Student: One residue stands out at this site: a tryptophan in a loop, broad, flat and able to both stack and hydrogen-bond. It belongs to a GOLPH3/VPS74 family protein from Mangrovihabitans endophyticus, and the binder is a 66-residue minibinder.
Target sequence: MAKNKVDPPSSSVSAWYREPQDRLSLVPFADEFFRLAHHDATGRLLLSSPVTAVGLSAALLVELAFSRRIKISDGSVRVEDAAPPADALSHRVLDLISGEPNGHTIRTWLAFLRTFAYEAVAERMT
Starting binder: MKLSKEQKKRIGFLLSFVTALYRQANDGTDPVIDEAIDELEKLRDKDFPVDEEEFKKKYDENIGDN

Predicted starting complex, target first:
């Protein structure tokens, strides 16, 4: 009997055991960091521009890790699941990582992502 | 800035993940990024402290080698 249960429990049941209320994996870390980096009333950056860009870049990588798309092991970033995320910015970043099949370290990815992370996160939040 | 207790915890985890992950890489230095990571770590230590056992659990569950 390939399925002994009355319900249709196959793939749907196994997904239910993955902490579905884990808000850390679904919260846009970069959006929260973006708000932290700015003064509420004036919109002025409270963190320096380089610190903000690096923090946002790292947050985008952490978003992908929490959504099970990438793993970061010994400082190296690799794709665990290429399934497209619903979020367009996460999808864009995952595509960039997938386009480098030899892999790169988090240092390399931060150096690259920081060139556009601020603008991309600002746009996602509009 | 009015952050809830949960928002502060998530930011603390983010800052801890970033600094831990960055320091695992051994493929060179970038002084701009190195300085930025140091400043993010200072921010975590000053304003967003994390529980070490909870951090390790979240790291192992979501990011690192499993």
């Amino acid at each position: 009997m390939a399925k002994n249960k009355v319900d249709p429990p196959s793939s749907s049941v196994s997904a239910w055991y993955r902490e579905p209320q884990d808000r850390l994996s679904l919260v846009p870390f970069a959006d929260e960091f973006f708000r932290l980096a700015h003064h509420d009333a004036t919109g002025r950056l409270l963190l320096s521009s380089p610190v903000t860009a690096v923090g946002l870049s790292a947050a985008l990588l952490v978003e992908l890790a929490f959504s099970r798309r990438i793993k970061i092991s010994d400082g190296s970033v690799r794709v665990e699941d290429a399934a497209p995320p619903a979020d367009a910015l996460s999808h864009r970043v995952l595509d960039l990582i997938s386009g480098e099949p030899n892999g790169h370290t988090i240092r390399t990815w931060l150096a690259f992502l920081r060139t556009f992370a601020y603008e991309a996160v600002a746009e996602r939040m509009t | 800035m009015k952050l809830s207790k949960e928002q502060k915890k998530r930011i603390g985890f983010l800052l801890s993940f970033v600094t831990a992950l960055y320091r695992q890489a051994n493929d060179g230095t970038d002084p701009v990024i190195d300085e930025a990571i140091d400043e993010l770590e200072k921010l975590r230590d000053k304003d967003f402290p994390v529980d070490e056992e909870e951090f390790k659990k979240k790291y192992d569950e979501n990011i690192g080698d499993n």
What surrounds that tryptophan?

Tutor: It is the target's W16. Beside it lies a greasy stretch of target helices, with F29, F33, L36, V51, V54, V62 and F66, edged by charged E32, R107 and R114. The starting binder lays L14, F17 and V18 of its helix 1 on the grease, while R10 forms a salt bridge with E32 and D30 forms one with R114. Structures and outcomes here are all computed, not measured: each change is judged by modelling the complex and rating its interface. Only a substitution predicted to improve on the running best is carried forward.

Student: We must decide which designs to keep. Should the F48->E variant, changed in a binder loop, bind worse than the running best, here the starting design?

Tutor: Yes, much worse, by prediction. F48 rests on the target's L36. With E48 the model settles on no reliable placement, so there are no new contacts to read. A likely reason is that a charged side chain is a poor partner for greasy leucine.

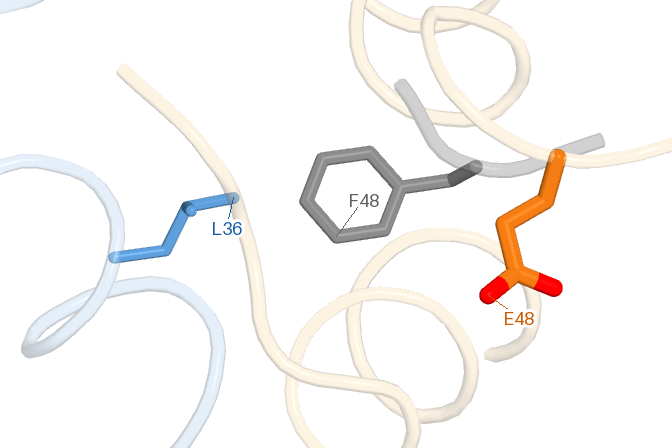
F48->E near the target's L36, with the old side chain gray, the new one orange and the target blue. The close-ups each come from a single predicted structure, whose polar contacts are dashed; the text follows the consensus of the predictions, so the two can differ.

Student: How does A36->K, in helix 2, alter the interaction?

Tutor: It is predicted to be greatly diminished. A36 sits on V51 and V54. K36 still touches both and adds P50, but binder Q24 loses its side-chain hydrogen bonds to the backbone of D74 and G75. Lysine's charge probably suits this greasy patch badly.

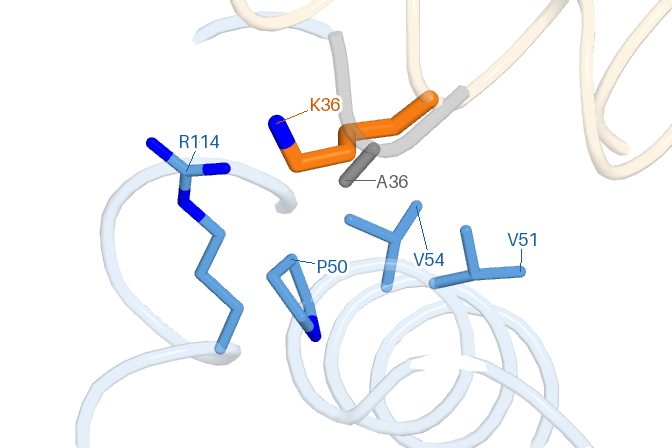
A36->K beside the target's P50, V51, V54 and R114.

Student: Is D27->M, in the loop after helix 1, expected to increase affinity?

Tutor: No; a decrease is expected. D27 hydrogen-bonds to the target's T105. M27 has only slight contact with R107, and neighboring A25 loses its packing on T105. Methionine's side chain cannot replace that hydrogen bond, which may explain the drop.

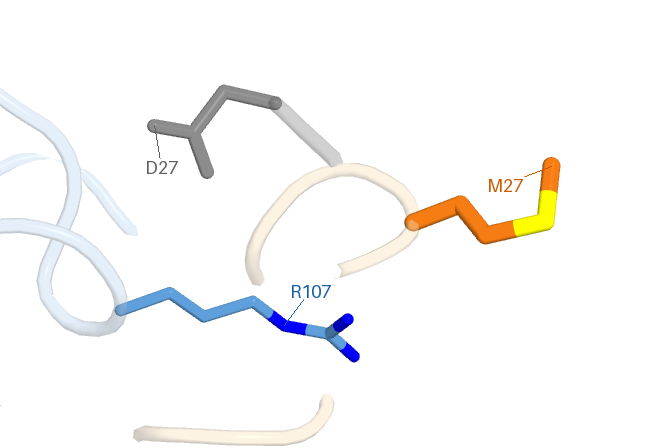
D27->M near the target's R107, with the old binder laid onto the new pose.

Student: Tell me plainly: does I63->M with N66->D, at the binder's tail end, help or harm?

Tutor: It harms the predicted binding. I63 packs on F66, and M63 reaches both F66 and A65. Residue 66 has no steady contact before or after. Elsewhere, D30 gives up its salt bridge with R114 while D27 gains one with R107. The contacts don't settle the cause, and the pair can't be split.

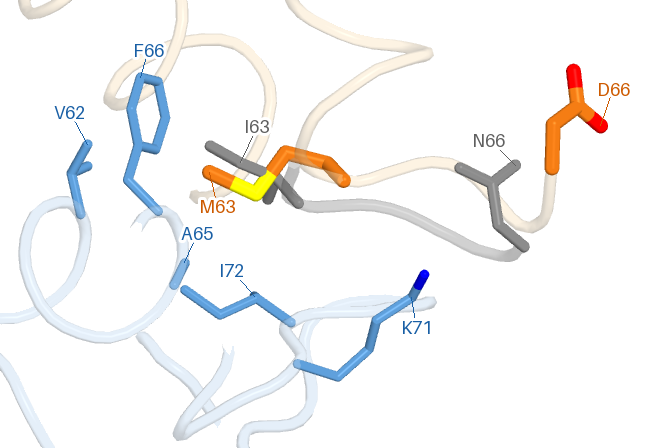
I63->M and N66->D, with the target's V62, A65, F66, K71 and I72.

Student: Does combining D27->L with N62->W, the latter in helix 3, improve or worsen binding?

Tutor: It worsens it considerably in the model. W62 spreads from F66 onto V13 and W16, so contact grows there. L27 still packs on T105 but loses the aspartate's hydrogen bond to it, though its backbone now bonds to R107. Q24 also drops its bonds to D74 and G75. Lost polar bonds may outweigh the added aromatic contact, but neither substitution is tested alone here.

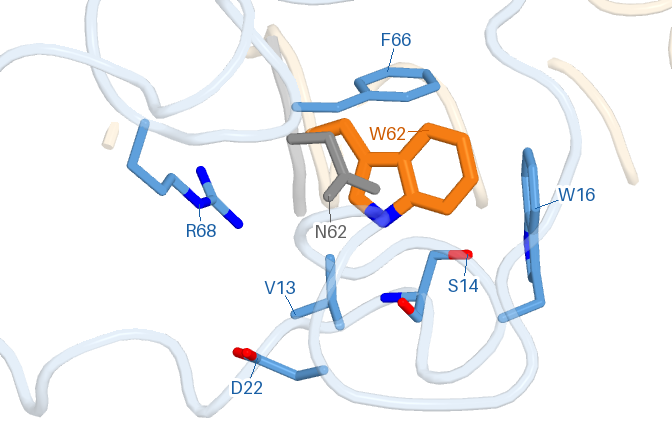
N62->W among the target's V13, S14, W16, D22, F66 and R68.

Student: Would D30->Y, in the loop before helix 2, bind better or worse than the running best?

Tutor: Worse, according to the prediction. D30's salt bridge with R114 disappears, and Y30 packs on R107 instead as the whole pose shifts. Tyrosine has no negative charge to offer R114, a probable cost.

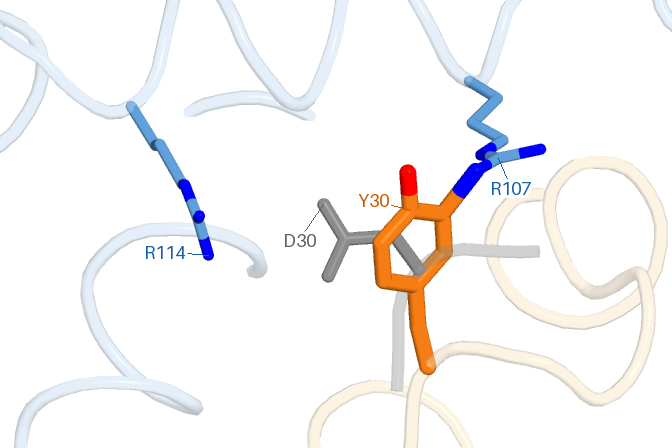
D30->Y with the target's R107 and R114.

Student: Now two prolines, F13->P in helix 1 and D27->P in the loop. Should this variant bind worse?

Tutor: Yes, far worse, the model suggests. F13 has no steady contact at this point, whereas P13 touches W16 and Y17. P27 touches nothing steadily, so the bond to T105 goes, as do Q24's bonds to D74 and G75. Proline also tends to disrupt a helix, a plausible problem at position 13, but the two effects can't be separated.

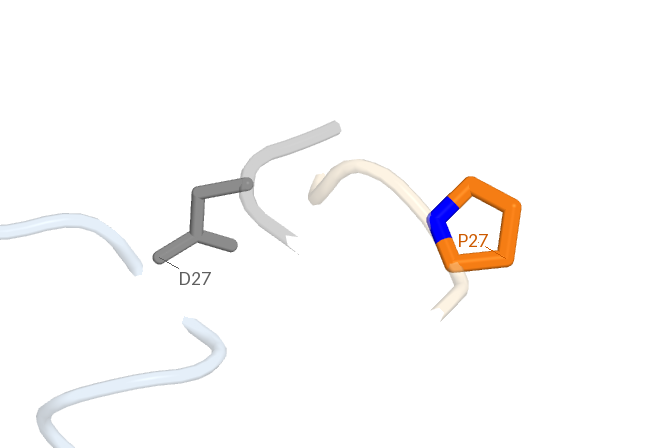
D27->P with the old binder laid onto the new pose; no target residue is close enough to be drawn.

Student: How do A25->N and G64->I, both in loops, alter the interaction together?

Tutor: It is predicted to be diminished. A25's backbone hydrogen bond to R107 is lost, though N25 still packs on R107 and reaches I106. Position 64 has only slight contact either way. Q24 loses D74, and D30 loses its salt bridge with R114. Those polar losses fit the result, without showing which substitution causes them.

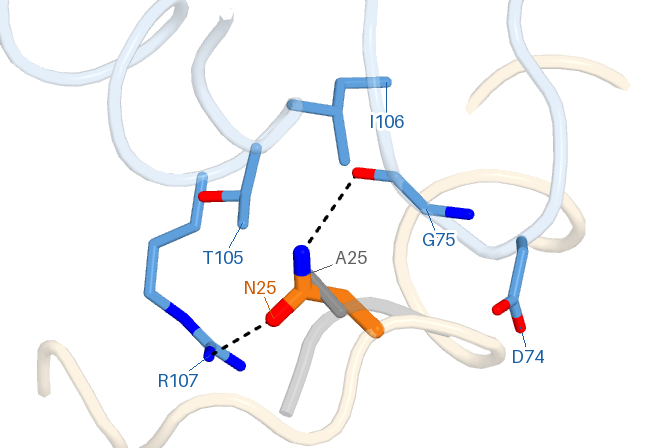
A25->N near the target's D74, G75, T105, I106 and R107.

Student: Is E39->D, in helix 2, expected to increase affinity?

Tutor: Yes, an increase is expected, so D39 is carried forward into the running best. E39 packs on V51, while the shorter D39 scarcely reaches it. The pose shifts: L15 meets L36, L21 meets A58, and Y22's side chain hydrogen-bonds to the backbone of V54, although L14 leaves A59 and V62. Perhaps the shorter acid simply crowds greasy V51 less.

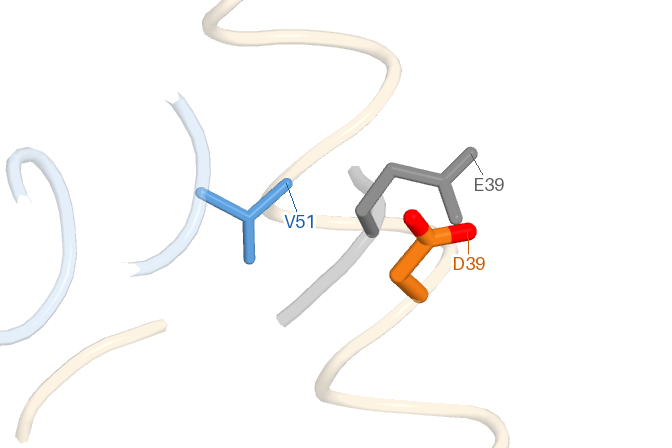
E39->D beside the target's V51.

Student: On that new background, does E6->K, near the start of helix 1, help or harm?

Tutor: Neither, really; predicted binding stays about the same. E6 has no steady contact here, and K6 only grazes W16. Helix 1 reshuffles, with F13 gaining F66 while F17 loses it. With no contact at stake at position 6, a neutral result is unsurprising.

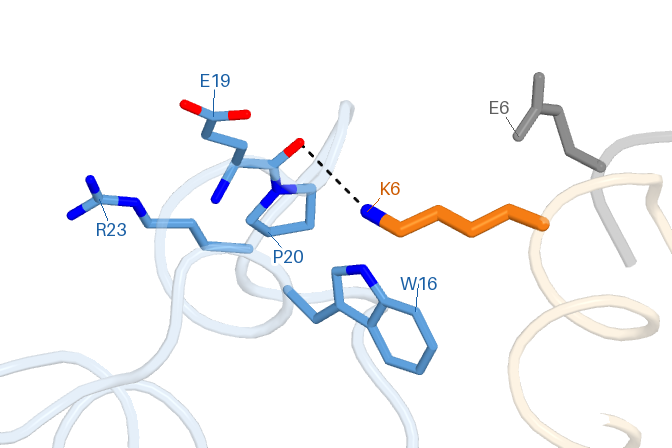
E6->K near the target's W16, E19, P20 and R23.

Student: Does L43->F, in helix 2, improve or worsen binding?

Tutor: It is predicted to worsen it sharply. L43 packs on L36; F43 keeps that and adds L46. Yet Y22 loses its hydrogen bonds to S57 and the V54 backbone, along with its packing on A58. The larger ring may be too bulky here.

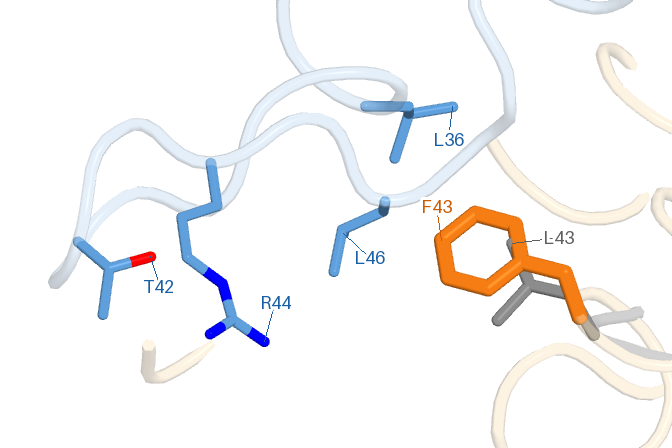
L43->F with the target's L36, T42, R44 and L46.

Student: Would Q7->K with N62->Y, in helices 1 and 3, bind better or worse?

Tutor: Worse, by prediction. K7 makes only faint contact with E32, despite the opposite charge. Y62 keeps N62's packing on F66 and adds R68. Nothing in these contacts explains the decline, and the pair isn't separated.

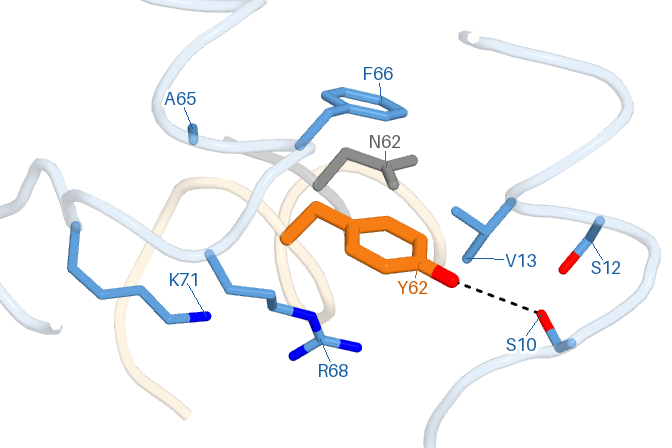
N62->Y among the target's S10, S12, V13, A65, F66, R68 and K71.

Student: Back to position 63, at the end of helix 3. Should I63->K bind worse than the running best?

Tutor: Yes, far worse in the prediction. In the current pose I63 nestles against V62, A65, F66 and I72, and its backbone hydrogen-bonds with that of I72. K63 loses all that, just grazing K71, I72 and S73. A charged chain fits poorly among greasy residues, and K71 carries the same charge.

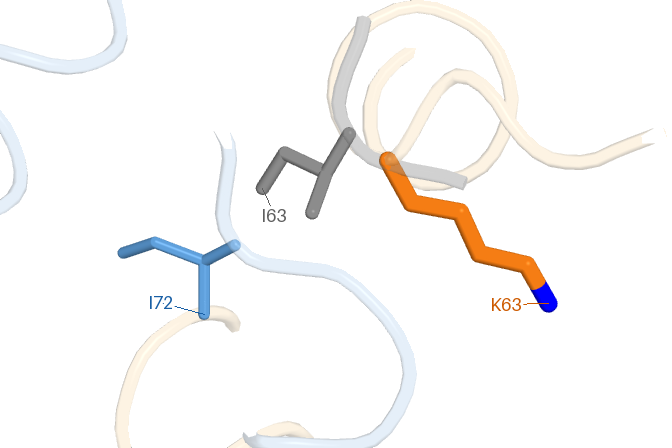
I63->K near the target's I72, with the old binder laid onto the new pose.

Student: Then how does the gentler-looking I63->L alter the interaction?

Tutor: It is again greatly diminished, by prediction. L63 holds on to F66 but loses V62, A65, I72 and the backbone bond. Nearby, G64 loses its backbone bond to K71, and D65 its hydrogen bond to S73. Leucine is just as greasy and about the same size, so side-chain shape probably matters too.

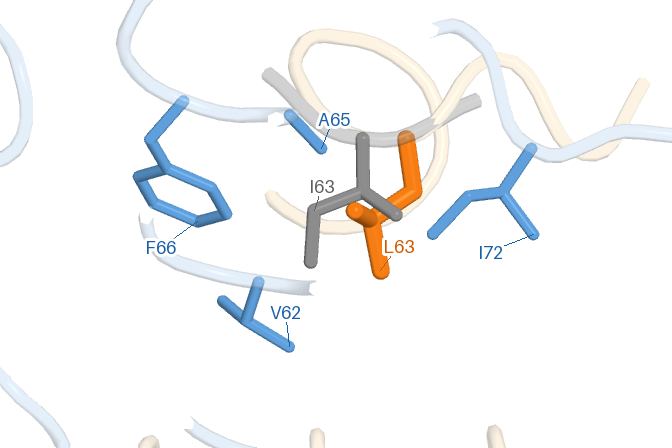
I63->L with the target's V62, A65, F66 and I72.

Student: Is adding K58->F, also in helix 3, to I63->L expected to increase affinity?

Tutor: No; a large decrease from the running best is expected. K58 has no steady contact, while F58 packs on S11, S12 and V13. L63 packs on A65 and F66 but still lacks V62, I72 and the backbone bond. As I63->L alone already does badly, the new aromatic contact evidently doesn't make up for it; what K58->F does alone stays unknown.

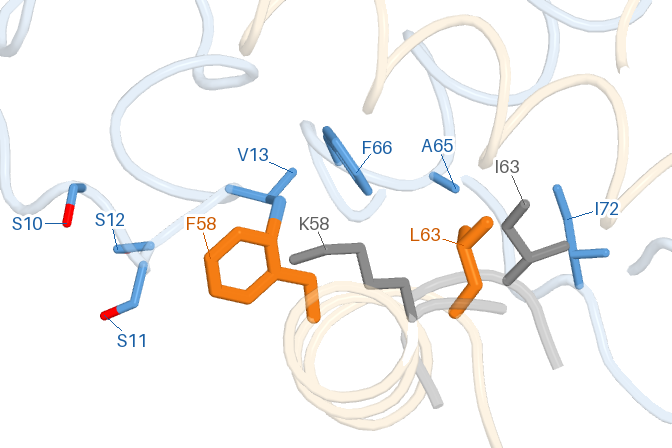
I63->L and K58->F with the target's S10, S11, S12, V13, A65, F66 and I72.

Student: Does L21->Q with I33->T, in helices 1 and 2, help or harm?

Tutor: It helps, in the model, so both join D39 in the running best. L21 packs on A58, I72 and I106. Q21 keeps the last two, adds S73, and its side chain hydrogen-bonds to the backbone of D74 and G75. I33 scarcely meets R114, whereas T33 hydrogen-bonds to it and packs on V54. The pose also shifts, and E6 now packs on and hydrogen-bonds to W16. New polar bonds are a likely reason, but the two substitutions' shares are unknown.

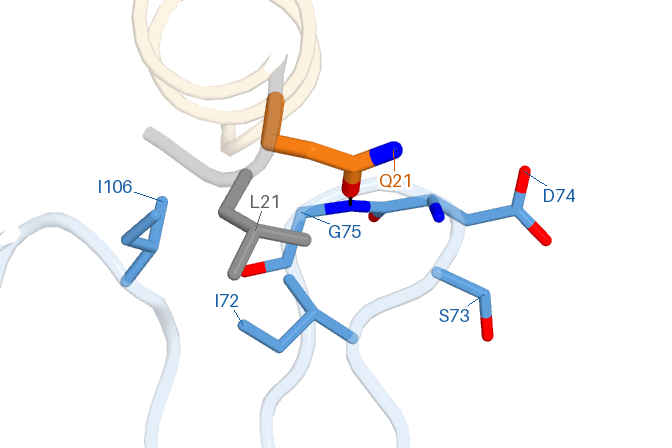
L21->Q near the target's I72, S73, D74, G75 and I106, with the old binder laid onto the new pose.

Student: With E6 now touching W16, does E6->S plus N62->D improve or worsen binding?

Tutor: It is predicted to worsen it. S6 loses W16 altogether, R10 loses its packing there and its bond to the W16 backbone, and F13 leaves W16 too. D62 keeps N62's contacts with F66 and R68. Serine is probably too short to reach W16, though the pairing leaves some doubt.

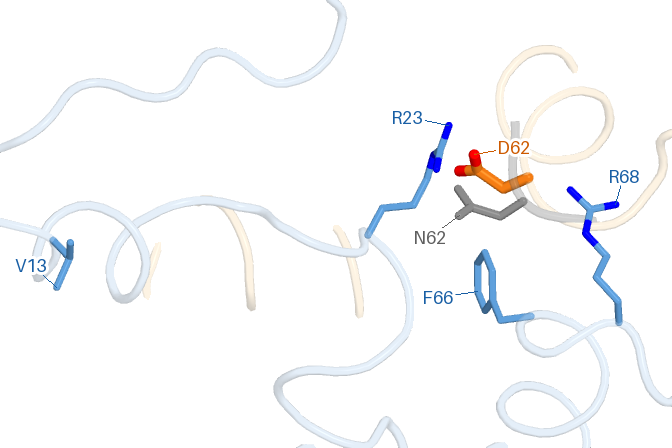
N62->D with the target's V13, R23, F66 and R68.

Student: And would E6->N with F13->L, both in helix 1, bind better or worse?

Tutor: Much worse, by prediction. N6 loses W16, and L13 loses both W16 and F66, which F13 had been packing on. R10's bond to the W16 backbone goes as well. Losing an aromatic ring beside tryptophan may well hurt, but the two changes can't be told apart.

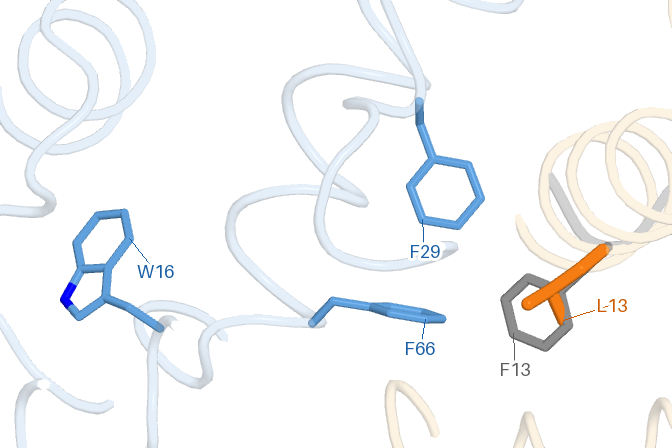
F13->L near the target's W16, F29 and F66.

Student: Which design is best overall, then?

Tutor: The one carrying E39->D, L21->Q and I33->T, predicted to bind far better than the start. Whether it really binds is unknown.
Final binder: MKLSKEQKKRIGFLLSFVTAQYRQANDGTDPVTDEAIDDLEKLRDKDFPVDEEEFKKKYDENIGDN

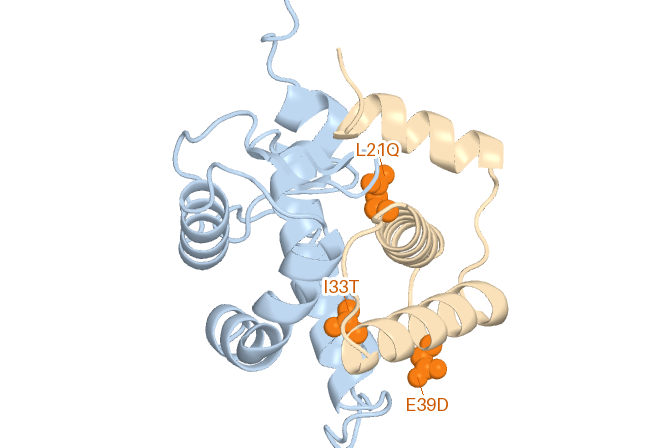
The whole final complex, target pale blue and binder pale orange, with the side chains that differ from the start as orange spheres.

Student: So what does this target want from a binder?

Tutor: The predictions favor a greasy core with polar bonds around it. On helix 1, L14, F17 and V18 cover the target's F29, F33, A58 and V62. On helix 2, keep A36 small and uncharged against V51 and V54, L43 no larger than leucine, and position 39 a short acid. Keep F48 aromatic on L36, since a charge there fares badly. Position 63 favors isoleucine: lysine and leucine each fail alone in the model, and methionine does no better in a pair.

Around that core, D30 should stay acidic for R114, and D27 should keep its bond to T105; methionine alone is predicted to cost affinity there. Glutamine at 21 and threonine at 33 look favorable together, reaching the D74 and G75 backbone and R114. At W16, E6 and F13 seem worth keeping once they touch it, though the evidence comes from paired changes. Position 62 is similarly uncertain: tryptophan, tyrosine and aspartate all appear in weaker predicted variants, but never alone. Above all, avoid judging by added contact: several variants here gain packing and are still predicted to bind worse.